# Fitting a minibinder to a polar patch on NIF3

The chemical problem at this site is that much of it is comfortable in water. On NGG1p interacting factor NIF3 from Pseudomonadota, charged and polar side chains on helices lie beside loops carrying prolines and aromatic rings. A binder must cover the nonpolar surface while compensating any polar groups it strips of water.

Target sequence: MQLQSIYRVTVFVPQSALRNLLDGIKQVYPLGDACYDSVLWYVGEACEEFRPLPGSSPAHGSIGELHREAVNMVVFSIPRERALLDRILEEGVREHHPWESPGIFIEESWLPSYQDEIAHATST

Starting minibinder, 86 residues: PPPAKYIDDSELEKKLEKVLKKEYKENRKEIDDDGEYSLTFKIEDDDGNEYRVLFNLDEDDNPYVYIRKLPKGNFYEVDIKVSDLQ

All structures and outcomes here are computed, with binding predicted from a model's assessment of the interface rather than measured. Each candidate makes two swaps in the reference, the best design so far, and is compared with it.

## The third strand and the N-terminal loop

The first candidate combines R68F and F75W. Binder R68, on the third strand, forms a salt bridge with target E95 near the like-charged target R94, while the binder's loop residue F75 rests against target E95, H97 and P98. Predicted affinity is far lower. The model cannot place this binder reliably, so there are no new contacts to read. Losing the charge pair could be responsible, as could the bulk of tryptophan.

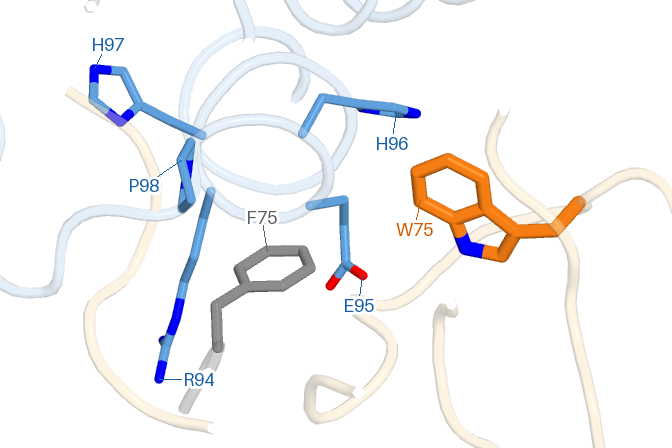
F75W is overlaid on the reference pose near target E95, H97 and P98, with the old side chain gray, the new one orange and target residues blue. Only one of the repeated predictions is pictured each time, with dashes for its possible hydrogen bonds; some don't hold up in repeat predictions, and the text doesn't count them.

Next come K5L and R68Y. K5, in the binder's N-terminal loop, touches target S57, and R68 pairs with target E95. The result is a much lower predicted affinity, again without a trustworthy binding geometry. Both candidates so far put a neutral ring at position 68, which suggests that the positive charge matters, though neither tests it alone.

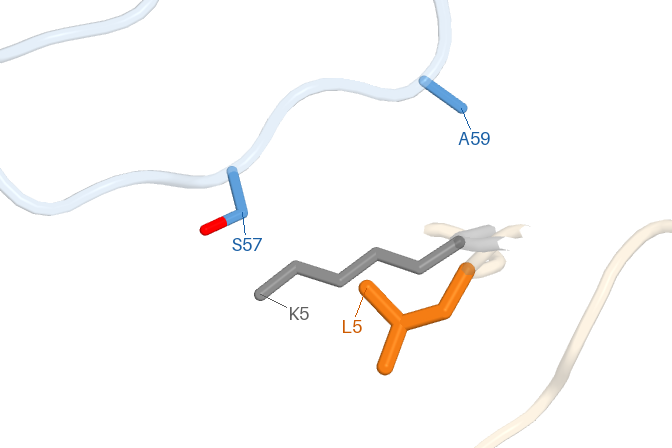
K5L is overlaid on the reference pose beside target S57 and A59.

## The flanking loops and the first strand

E36D and E77N alter two binder loops, where E36 only grazes target R19 and E77 hydrogen-bonds to target H60. Predicted affinity comes out lower. D36 gains a salt bridge to R19, but N77 makes no lasting contact. An exposed charge pair competes with water, so the new one may be worth less than the lost hydrogen bond.

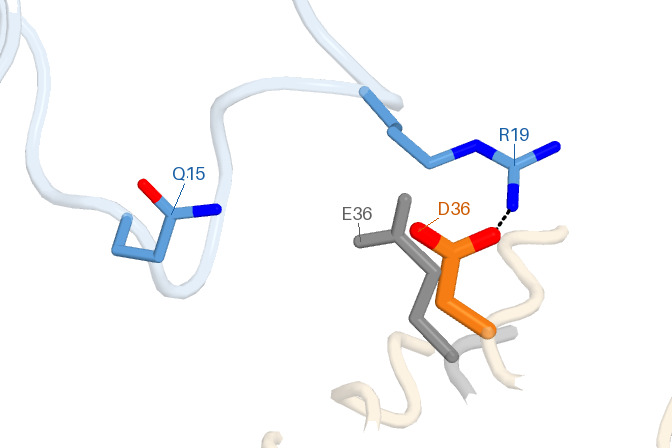
E36D is shown with target Q15 and R19.

Another candidate pairs T40D with N74R. On the binder's first strand, T40 hydrogen-bonds to target N20 and lies against target H96, while loop residue N74 just reaches target E100. Together the swaps lower predicted affinity. D40 hydrogen-bonds to H96 but loses N20, R74 forms a salt bridge with E100, and binder N56 gains a hydrogen bond to the backbone of target S16. These gains may not repay the lost N20 bond and the cost of partly burying a carboxylate.

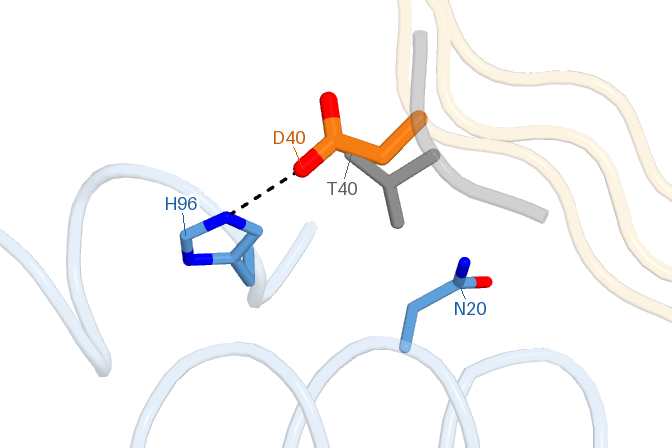
T40D is shown with target N20 and H96.

## The N-terminal prolines and the middle of the sheet

P1Q and L54S replace two nonpolar binder residues. P1 sits against target F50 and S101, and L54, on the second strand, meets target N20, H96 and P98. Predicted affinity falls sharply, and no dependable complex emerges. Polar side chains probably cover these ring surfaces less well, although the loss cannot be divided between the swaps.

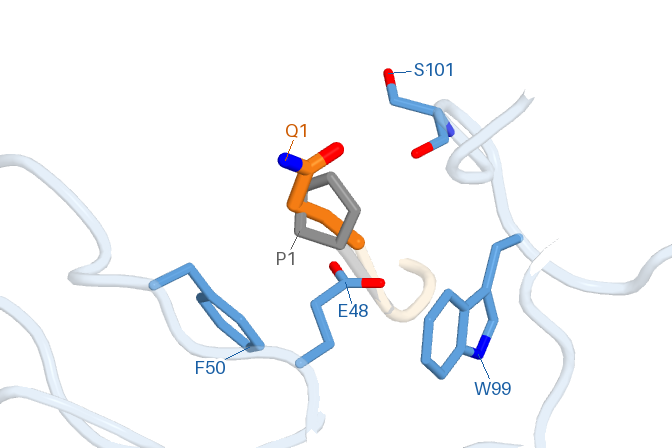
P1Q is shown near target F50, W99 and S101.

P2M and T40L follow. Binder P2 nestles against target F50, E69 and W99, and T40 contacts target N20 and H96. Here predicted affinity is far lower, with the binder's placement left uncertain. Leucine lacks the hydroxyl that bonds to N20, and methionine replaces a compact ring with a long, flexible chain. Either could upset the fit.

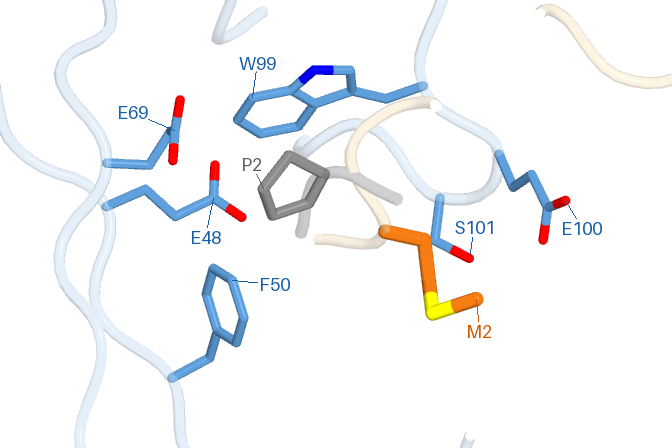
P2M is shown among target F50, E69, W99 and E100.

With L54Y and E77I, the swaps fall on the binder leucine that touches target N20, H96 and P98 and the glutamate that bonds to target H60. A large drop in predicted affinity follows, and the model settles on no reliable arrangement. Both serine and tyrosine at 54 have now accompanied large losses, consistent with a need for a medium-sized nonpolar group. Isoleucine at 77 also cannot make the side-chain bond to H60.

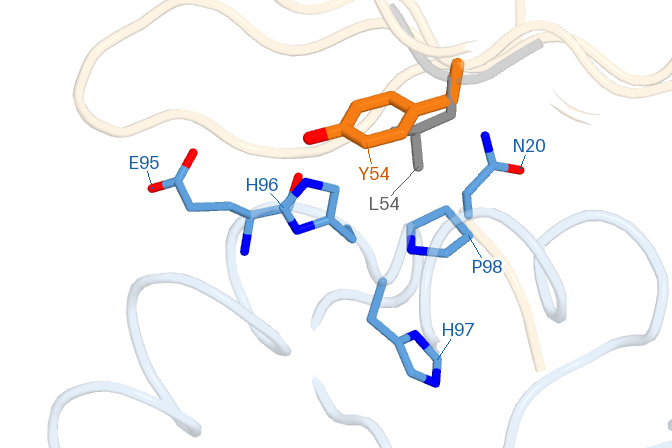
L54Y is overlaid on the reference pose near target N20, H96 and P98.

P1L and K5E both lie in the binder's N-terminal loop, where P1 contacts target F50 and S101 and K5 contacts target S57. This candidate has lower predicted affinity. Neither new residue stays in touch with the target, binder E77 loses its bond to target H60, and binder N74 settles against target E100. Since leucine is also nonpolar, proline's shape may be what suits position 1. The starting design remains the reference.

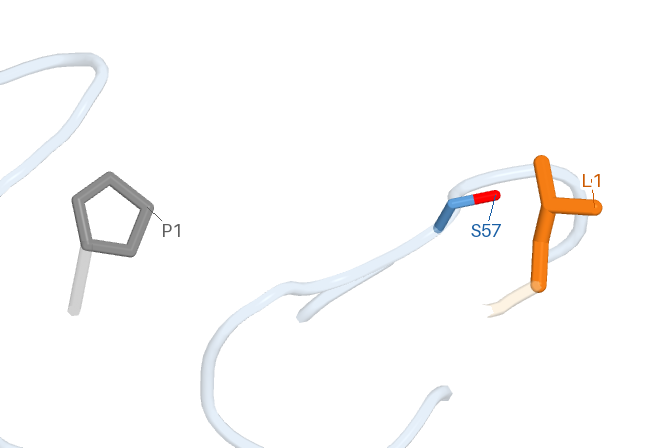
P1L is shown near target S57, with the earlier binder overlaid on the new pose.

## Around target E95 and across the sheet

R68K and F75Y are conservative swaps. Binder R68 pairs with target E95 close to target R94, and F75 covers target E95, H97 and P98. Predicted affinity is higher, and both swaps enter the reference. K68 keeps the salt bridge without the close approach to R94. Y75 keeps the ring contacts and adds a hydrogen bond to the backbone of E95. Less repulsion, the added bond or both could explain the gain.

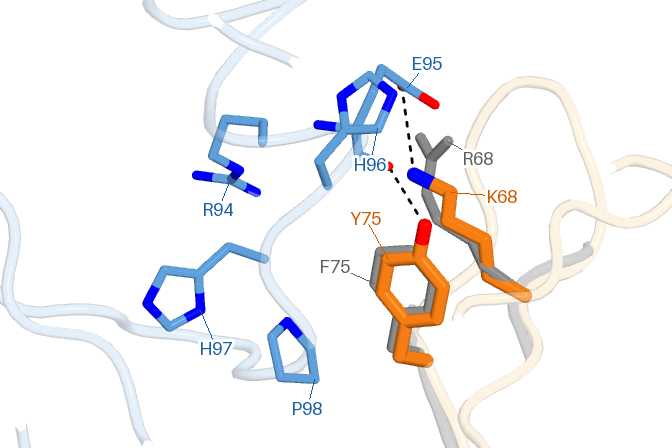
F75Y and R68K are shown with target R94, E95, H97 and P98.

D34T, in the binder's first helix, comes with Y37E on its first strand. D34 has no persistent target partner, and Y37 merely brushes target R19. Against the new reference, predicted affinity is lower. Neither replacement engages the target, so the contacts do little to explain this result.

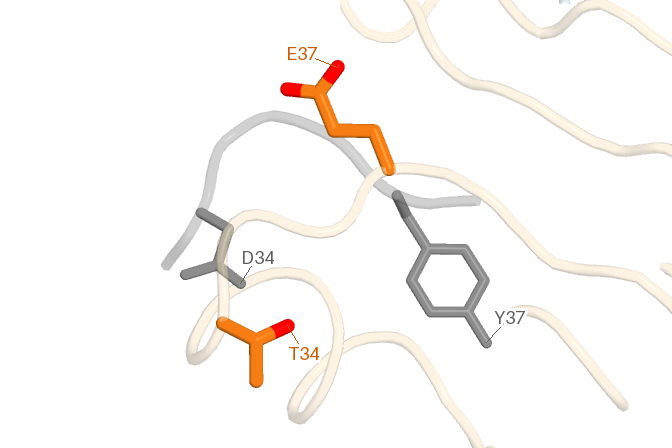
Y37E and D34T are shown with no target residue close enough to draw.

R52Y and Y64F change the binder's second and third strands. R52 lies along target E95 and forms a salt bridge with it, while Y64 touches target S16. The pair gives a far lower predicted affinity. Y52 touches E95 and target H96, hydrogen-bonding to the latter, and F64 still meets S16. Binder P3 also shifts from target W99 to A59. The lost salt bridge is a plausible cause, since a neutral ring cannot balance the charge on E95.

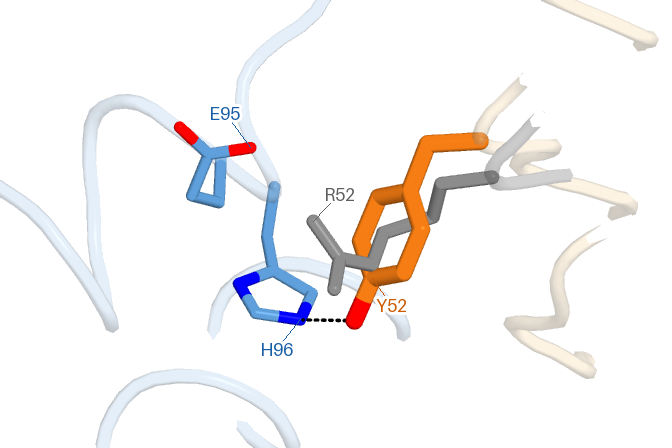
R52Y is shown with target E95 and H96.

## Around target N20 and S57

In the candidate carrying Y6P and N56E, the original binder Y6 is a loop residue with no regular target contact, and N56, on the second strand, leans on target S16. Predicted affinity is much lower. P6 makes no stable contact either. E56 reaches target A17 and R19 and hydrogen-bonds to the backbone of target R19 and N20. Meanwhile, binder L39 loses its backbone hydrogen bond to N20, and binder R52 no longer lies snugly against target E95. The glutamate may win its contacts by displacing better ones, and proline may distort the loop.

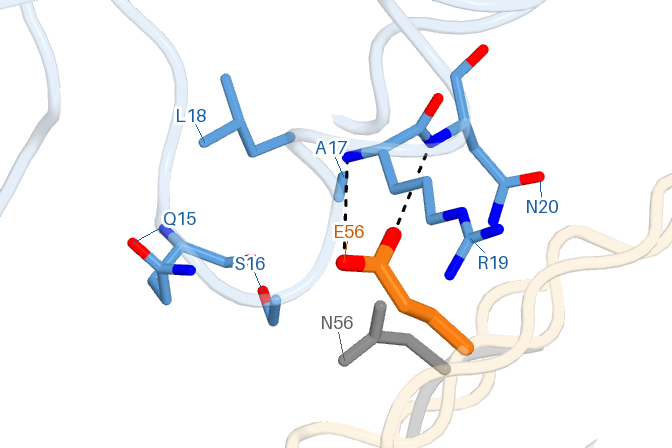
N56E is shown beside target S16, A17, R19 and N20.

K5Q and L39A come next. In the current reference, binder K5 has no consistent contact, and first-strand L39 bonds through its backbone to target N20. Predicted affinity rises, making this the reference. Q5 rests against target S57 and A39 preserves the backbone bond, although binder R52 loses its close packing with target E95. Glutamine may suit the target loop better, and a backbone bond needs no large side chain, but neither swap can be credited alone.

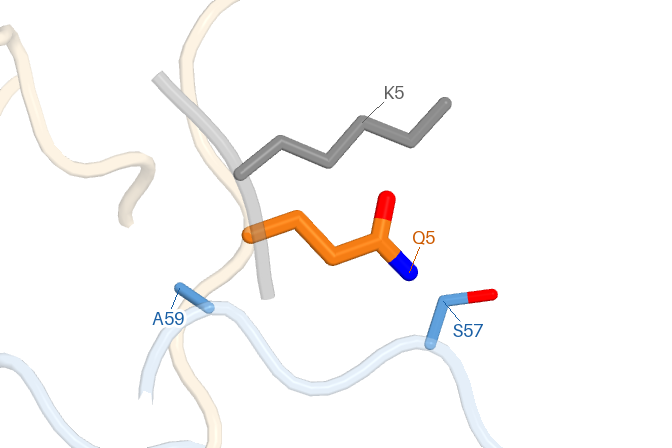
K5Q is shown with target S57 and A59.

## The target stretch from E95 to E100

P3D replaces a binder proline that lightly touches target A59 and H60, and K68L replaces the lysine paired with target E95. Predicted affinity is far lower, and the model finds no convincing way to dock the binder. Every uncharged replacement at 68 has ended this way, strengthening the case for a positive charge there, though D3 may contribute.

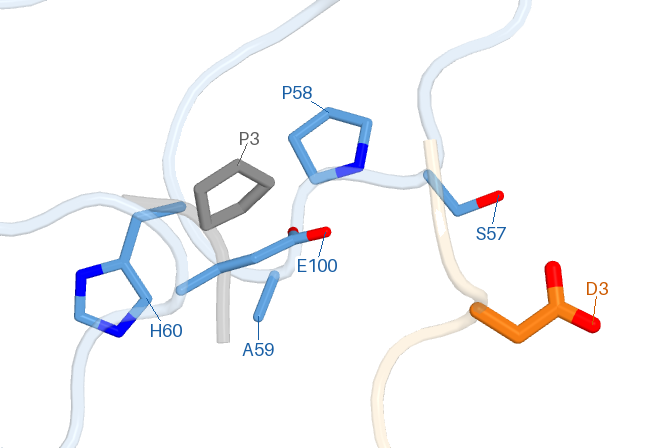
P3D is overlaid on the reference pose near target A59, H60 and E100.

P2G is tried with N74R. In this reference, binder P2 lies against target F50, and N74 has no settled partner. The outcome is a higher predicted affinity, so both swaps are carried forward. G2 makes a backbone-to-backbone hydrogen bond with target E100, and R74 forms a salt bridge with the same residue. Binder Q5 now bonds to the backbone of target S57 and touches target A59. Glycine's flexibility may let the main chain approach more closely. N74R made the same bridge alongside T40D, where predicted affinity fell, so a pair's outcome is no verdict on each member.

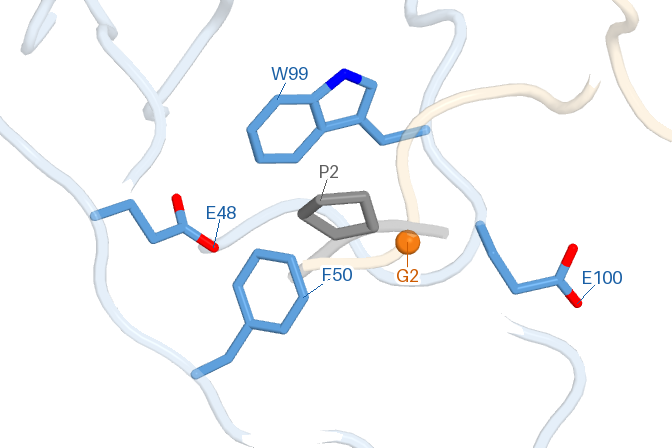
P2G is shown with target F50, W99 and E100.

R74K and Y75N change neighbors in a binder loop. R74 pairs with target E100, while Y75 covers target E95, H97 and P98 and bonds to the E95 backbone. Predicted affinity drops steeply. K74 hydrogen-bonds to target S57 instead, and N75 retains only P98, touching it and bonding to its backbone. Binder Q5, E36 and S38 gain contacts, but binder T40 and L54 lose theirs with target N20, and binder R52 loses its salt bridge. Such widespread change suggests that the arginine, the ring or both help position the whole sheet.

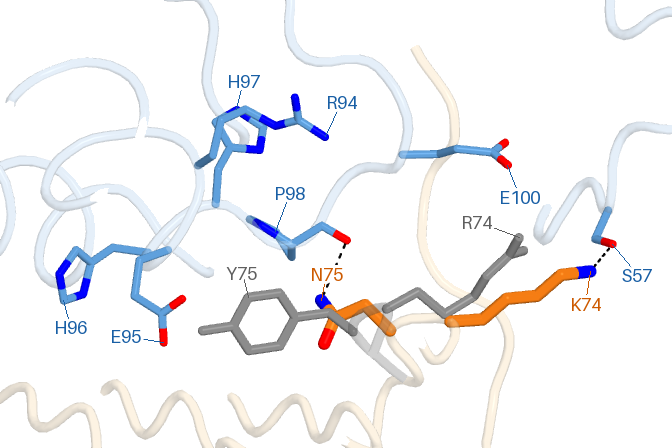
Y75N and R74K are shown with target S57, E95, H97, P98 and E100.

## Beside target S16 and R19

Y37E is now combined with N56D. Binder Y37 has no sustained target contact, and N56 rests on target S16. Predicted affinity is lower than for the reference. E37 skims target R19, D56 lies against it, and binder S38 gains a hydrogen bond to target D23. However, binder A39 loses its backbone bond to target N20, echoing the N56E candidate and possibly outweighing the gains.

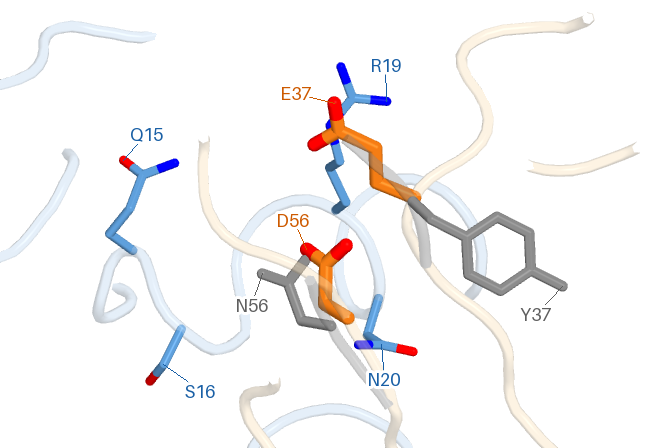
N56D and Y37E are shown near target S16, R19 and N20.

N56D also appears with Q5K. Binder N56 touches target S16, while Q5 bonds to the backbone of target S57 and contacts target A59. This combination lowers predicted affinity. K5 touches S57 without the hydrogen bond, and D56 keeps S16 while forming a salt bridge with target R19. The bond from binder A39 to target N20 disappears again. Every candidate with an acid at 56 loses that backbone bond, suggesting that attraction toward R19 disturbs the neighboring fit.

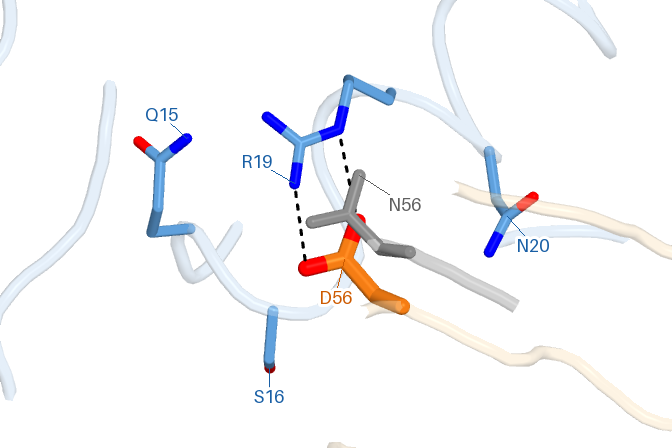
N56D is shown with target Q15, S16, R19 and N20.

## The whole interface

The best design overall is the reference that emerged from P2G and N74R. It also carries K5Q, L39A, R68K and F75Y. Its predicted affinity is far higher than that of the starting design, and its interface is modelled with confidence.

Final sequence: PGPAQYIDDSELEKKLEKVLKKEYKENRKEIDDDGEYSATFKIEDDDGNEYRVLFNLDEDDNPYVYIKKLPKGRYYEVDIKVSDLQ

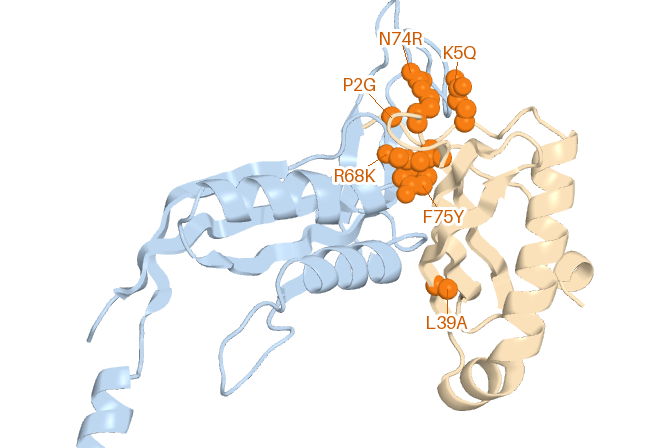
The final complex is shown with the target pale blue, the binder pale orange and side chains that differ from the start as orange spheres.

The predictions favor a binder that meets the target's glutamates with positive charges: R52 and K68 for target E95, and R74 for target E100. Alongside them, they favor an aromatic ring at binder position 75 over target H97 and P98, with tyrosine also bonding to the E95 backbone.

On the binder's sheet, the preferred arrangement has a medium-sized nonpolar L54 against target N20 and H96, with hydrogen bonds to N20 from T40 and the backbones of A39 and F55. Binder N56, Y64 and Y66 gather around target S16, and S38 touches target R19. In the binder's N-terminal loop, P1 and P3 cover target F50, flexible G2 bonds to the target backbone, and neutral, polar Q5 reaches target S57.

The predictions argue against uncharged residues at binder positions 52 and 68, acids at 40 and 56, and leucine at 40. They also disfavor replacing P1 or L54, removing the ring at 75, and giving up the glutamate at 77. Because swaps always come in pairs, these preferences are inferences. Across them, the predictions favor new polar contacts that leave the existing bonds to target N20 and E95 intact.